Variants of a minibinder against a PepSY domain-containing protein

The target is a PepSY domain-containing protein from Gammaproteobacteria.

Target sequence: MTISAQEASHKAAEYFREFTQDVYNLNITVEEIEKNVDHWLITLGFAQKTYSISNPAAKEYKQFKVDLETGEVLSMKIRTLN

Starting binder sequence: HENFRFRLRFRLDDTGALSVLQAVIDAYARSAAGALRAVRERARRGDPDARVVYEQLRDELEEAARRERQ

All structures and binding changes are computed predictions, not laboratory measurements.

The first variant carries L12V, T15S and Q22R. Predicted binding is greatly diminished relative to the starting binder, which remains the parent sequence. Originally, binder loop residue L12 rests against target S9, H10 and I28, while Q22, in the binder's first helix, hydrogen-bonds to the backbone of target A5. The variant cannot be placed reliably, perhaps because the shorter valine fills less of the L12 site.

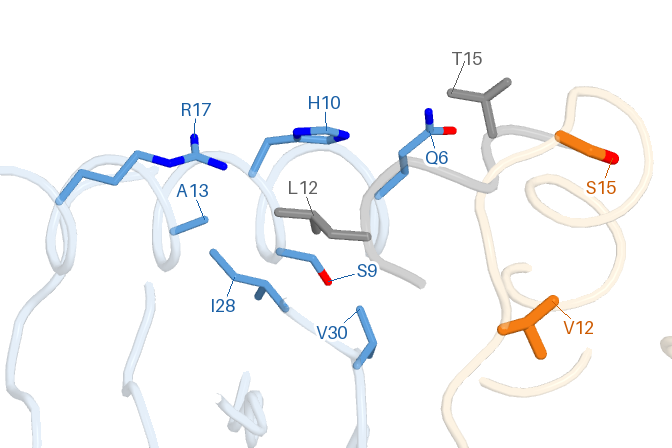
L12V and T15S overlaid on the parent pose near target Q6, S9, H10 and I28, with old side chains gray, new ones orange and target residues blue. Throughout, dashed lines are the polar contacts of just the one model drawn; only those that persist from model to model count as bonds in the text.

Versus the parent sequence, the D13G, T15S and Q22L variant is predicted to be much weaker. Its binding position is uncertain. Binder D13 and T15 have little target contact to lose, but leucine cannot reproduce the side-chain hydrogen bond from Q22 to target A5, and glycine may loosen the loop.

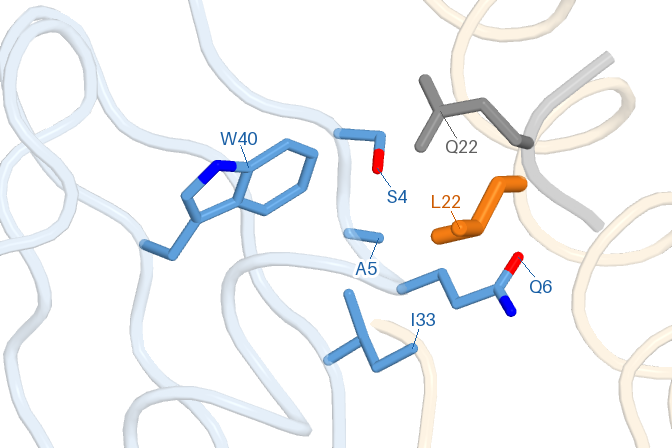
Q22L overlaid on the parent pose near target S4, A5 and Q6.

With F4I and R9E, the binder ends up far weaker in the model. In the parent, loop residue F4 lies against target I33 and R9 forms a salt bridge with target E31. No reliable complex emerges, plausibly because glutamate turns that attraction into repulsion.

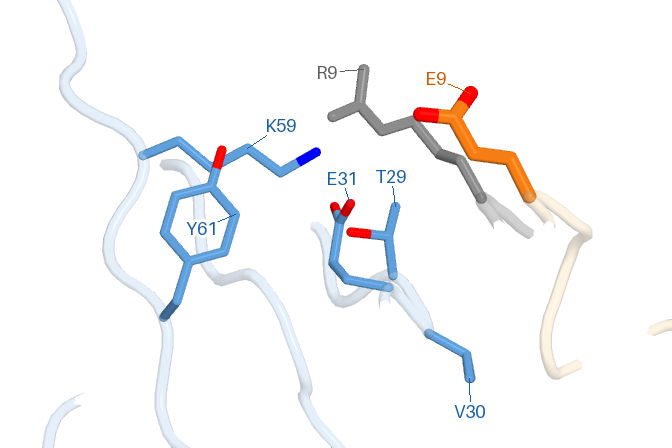
R9E overlaid on the parent pose near target E31, K59 and Y61.

Next, R5N, L21R and I25M are examined. Predicted binding falls sharply, and the docking is unresolved. Neutral asparagine cannot keep the salt bridge from binder R5 to target E34, and L21R would bring a charge near hydrophobic target I33. Either may contribute, as may the change to binder I25, which meets target W40.

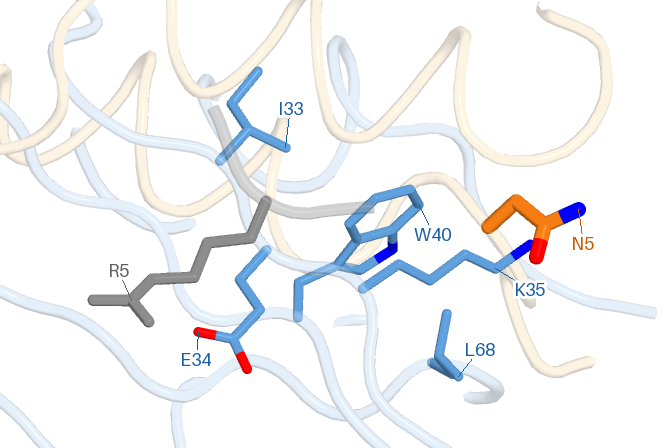
R5N overlaid on the parent pose near target I33, E34 and K35.

Compared with the parent sequence, the F4D, R9Q and I25T variant is expected to bind far less well. It has no dependable placement. Polar side chains replace the hydrophobic ones facing target I33 and W40, and the positive charge facing target E31 disappears, so several losses may add up.

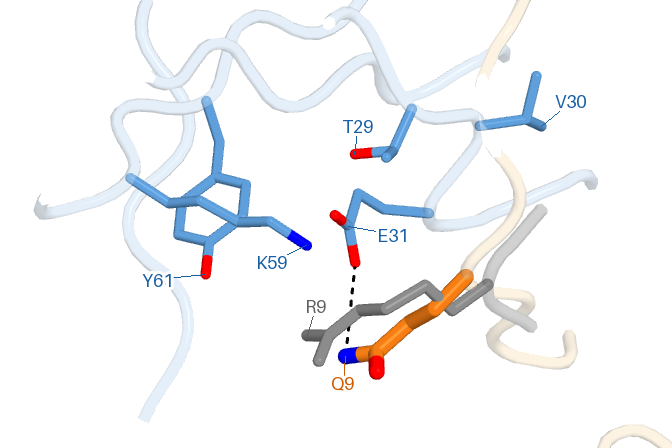
R9Q with target E31, K59 and Y61.

Introducing L8Y and L12V leaves a much weaker predicted binder. In the parent, L8 and L12 make backbone hydrogen bonds to target strand residues E31 and I28, respectively. The variant's contacts are uncertain, but a bulky ring and a shorter, branched side chain may disturb this pairing.

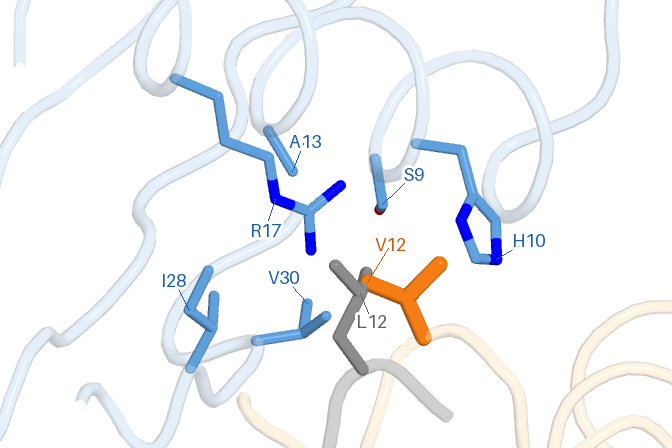
L12V overlaid on the parent pose near target S9, H10 and I28.

Here the helix replacements L18I and I25F are examined. Predicted binding is diminished. Binder position 18 still contacts target Q6, and F25 reaches target I33 and K35 as well as W40. However, binder F4 loses its packing and backbone hydrogen bond, and binder R7 no longer lies against target E32. The larger ring may gain its contacts at the loop's expense.

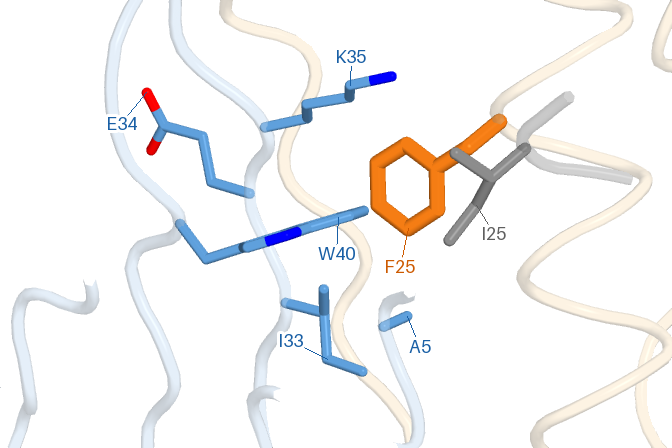
I25F with target I33, K35 and W40.

Relative to the parent sequence, the F10M and R11M variant is computed to be far weaker. Binder F10 originally pairs its backbone with target V30, while R11 only grazes target N27, I28 and T29. Methionine could make the same backbone bond, so these contacts do not explain why the variant lacks a clear binding position.

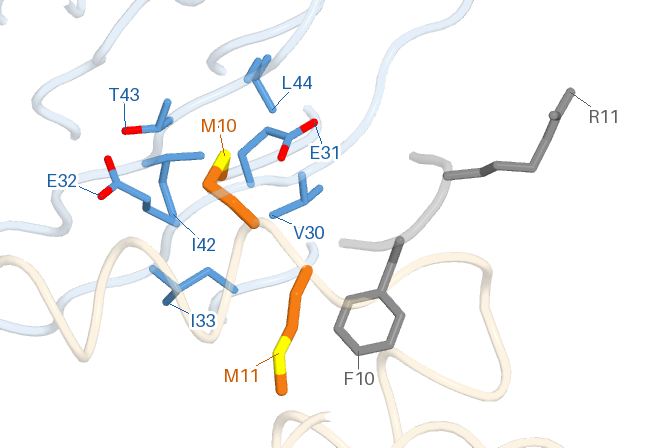
F10M and R11M overlaid on the parent pose near target V30, E31 and E32.

With N3S, R11P and T15P, the binder is predicted to be stronger, and this variant becomes the parent sequence. Binder S3 keeps the hydrogen bond to target N36 and adds one to target E34. Both prolines make only glancing contact and may act by stiffening the chain. Binder R7 gains a salt bridge with target E32, and binder R5 and L8 settle against target E32 and V30, respectively, although binder F4 loses its hold on target I33 and K35. No single replacement can be credited.

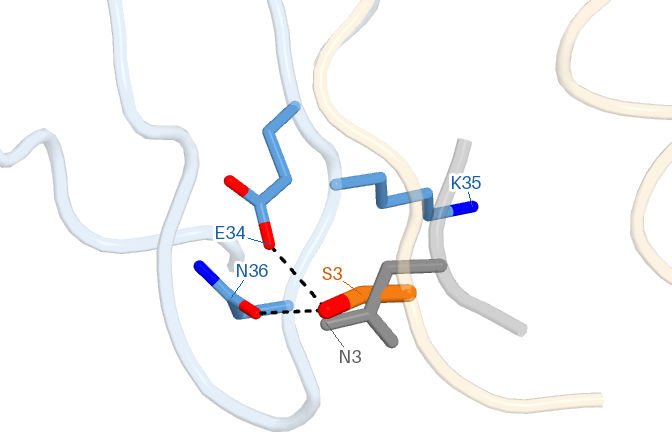
N3S with target E34, K35 and N36.

L12A and Q22L are examined on this new parent. Modelled binding is greatly reduced, with no well-defined complex. Alanine probably cannot cover the patch of target S9, H10, I28 and V30 that binder L12 occupies, and Q22L again removes the amide that bonds to target A5.

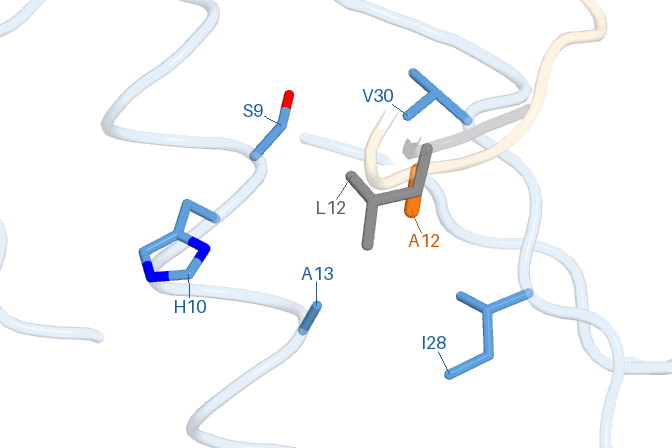
L12A with target S9, H10, I28 and V30.

Against the parent sequence, the R5E and R7W variant is a far weaker predicted binder. Its placement is unreliable. The parent's arginines form salt bridges with target E34 and E32, and removing both while adding a negative charge probably suits this acidic strand poorly.

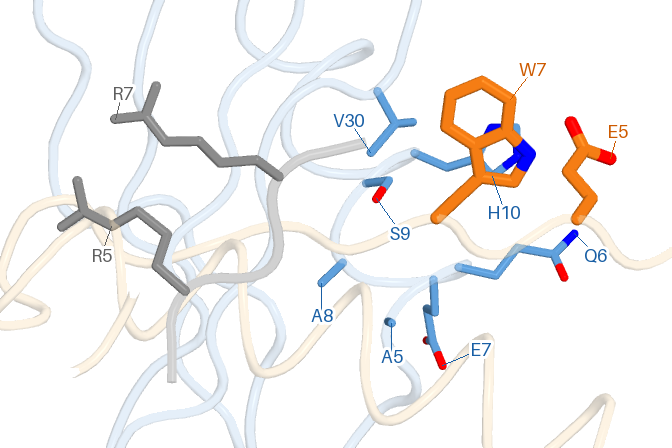
R5E and R7W overlaid on the parent pose, with target Q6, E7, S9 and V30.

Swapping in F4W, R7L and L8M makes the binder much weaker in the prediction. Binder W4 packs against target I33, K35 and W40 and restores the backbone bond to K35, while binder M8 extends to target I33. Yet binder L7 touches target E32 without a salt bridge, and binder S3 loses its hydrogen bond to target E34. The extra packing apparently does not compensate for the lost polar contacts.

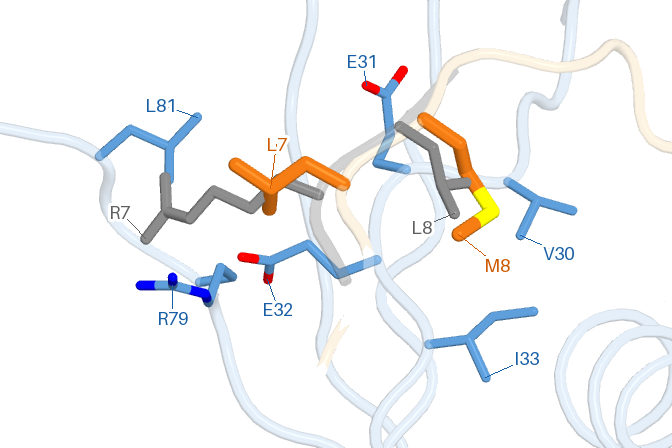
L8M and R7L with target V30, E31, E32 and I33.

The next variant combines F4N, R5N and F6Y. Predicted binding drops steeply, and no trustworthy arrangement is found. Binder F4 has only light contact in the parent, and F6 pairs its backbone with target I33. Losing the R5 salt bridge to target E34 is a plausible cause, though the added tyrosine hydroxyl may also matter.

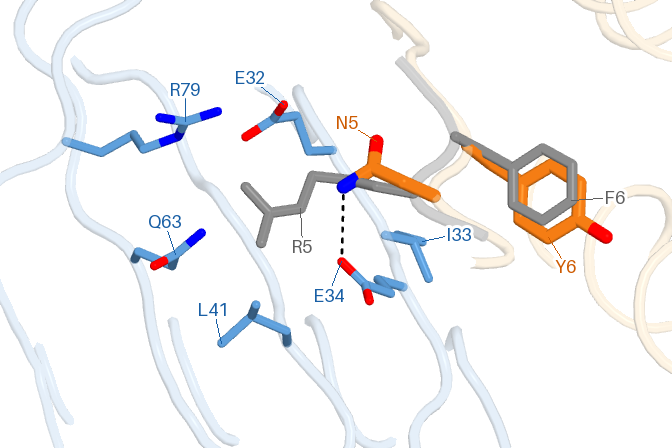
R5N and F6Y with target E32, I33, E34 and R79.

Versus the parent sequence, the S3H and R7W variant is expected to be much weaker. Binder H3 touches target N36 but lacks serine's hydrogen bonds. Binder W7 lies against target E32 and L81 without a charge pair, and the salt bridge from binder R5 to target E34 also goes. New contacts from binder F4 to target K35 and W40 seem insufficient to offset this.

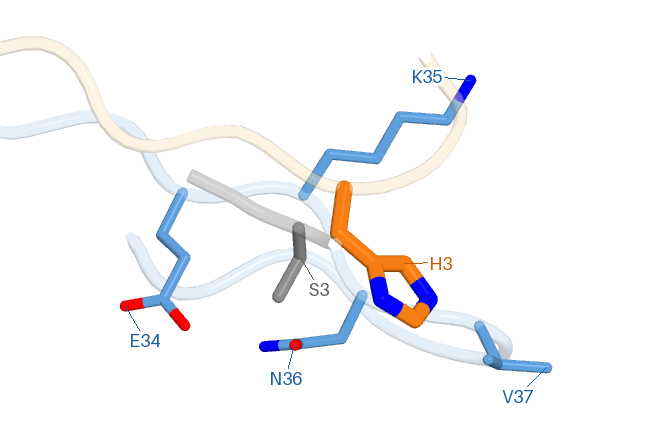
S3H with target E34, K35 and N36.

With F6V and L12D, the binder ends up with far lower predicted affinity. Its docking is uncertain. Aspartate would put a charge where leucine meets hydrophobic target I28 and V30, which is probably costly, and valine may unsettle the backbone pairing with target I33.

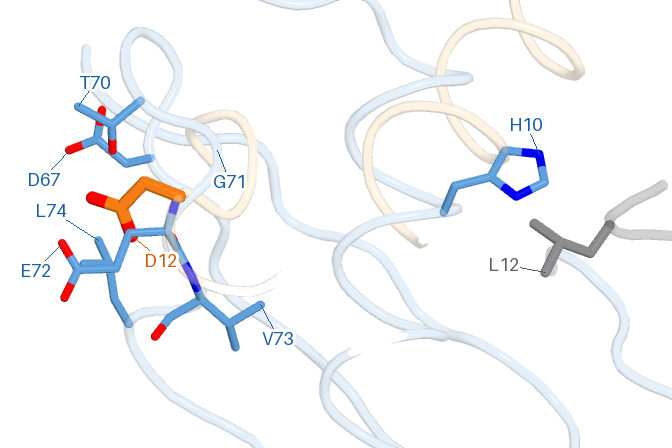
L12D overlaid on the parent pose, with target H10, D67 and E72.

Here F4M and P15T are examined. Predicted binding is enhanced, and the variant becomes the parent sequence. The restored threonine in the binder's helix packs against target Q6, which proline only brushes, while M4, like F4, makes little contact. The threonine packing may explain the gain, but the two replacements are not tested separately.

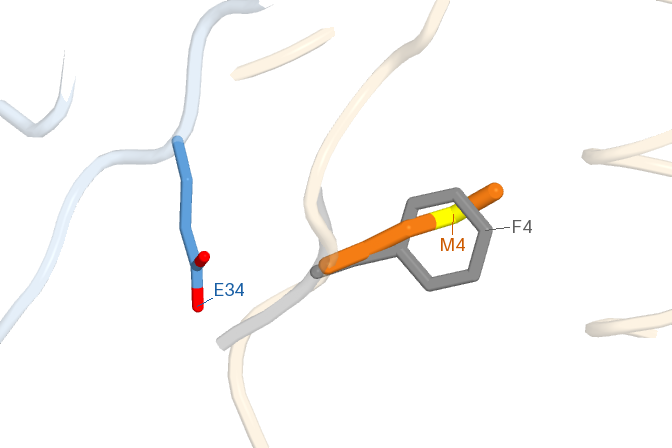
F4M with target E34.

Compared with this parent, the R5K, L8E and Q22K variant is predicted to bind far more weakly and is not retained. It cannot be positioned with confidence. Lysine preserves the charge facing target E34, but glutamate replaces a leucine that rests on target V30, beside acidic E31. That mismatch may contribute, along with loss of the glutamine that bonds to target A5.

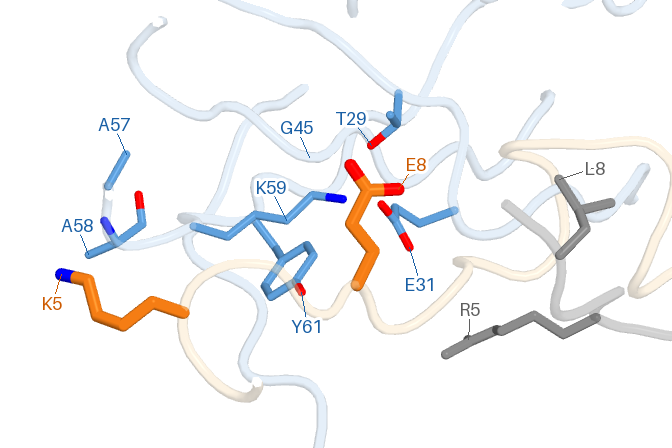
R5K and L8E overlaid on the parent pose, with target T29, E31, K59 and Y61.

The best design overall is the F4M and P15T variant, which differs from the start by N3S, F4M and R11P. It has a confidently modelled interface and is predicted to bind far better than the starting binder.

Final sequence: HESMRFRLRFPLDDTGALSVLQAVIDAYARSAAGALRAVRERARRGDPDARVVYEQLRDELEEAARRERQ

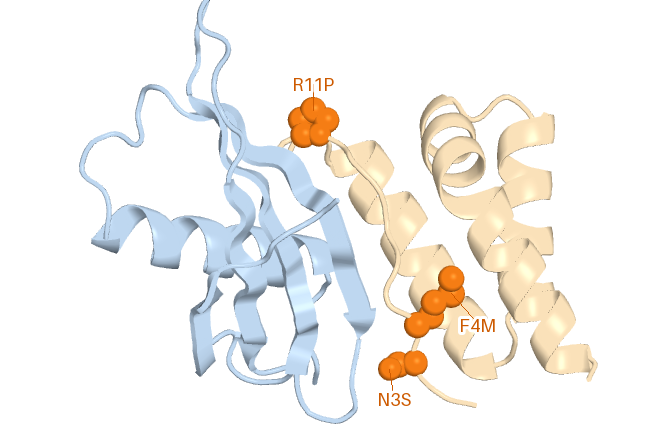
The final complex, with the target pale blue, the binder pale orange and side chains that differ from the start as orange spheres.

The predictions favor an extended binder loop running along the target's acidic strand, with binder F6, L8, F10 and L12 making backbone hydrogen bonds to target I33, E31, V30 and I28, respectively. Arginines at binder positions 5, 7 and 9 pair with target E34, E32 and E31, and a small hydrogen-bonding serine at position 3 reaches target E34 and N36. Hydrophobic side chains at binder positions 8, 10 and 12 cover target V30 and I28, while the lightly contacting positions 4 and 11 accommodate methionine and proline. In the binder's helix, T15 and L18 meet target Q6, aliphatic L21 and I25 cover target I33, K35 and W40, and Q22 bonds to the backbone of target A5.

Because every variant combines replacements, the needs of individual positions are inferred. On that basis, the predictions favor designs that avoid removing the arginines, shortening L12, replacing Q22, placing charges against the hydrophobic patches, or trading salt bridges and hydrogen bonds for aromatic bulk.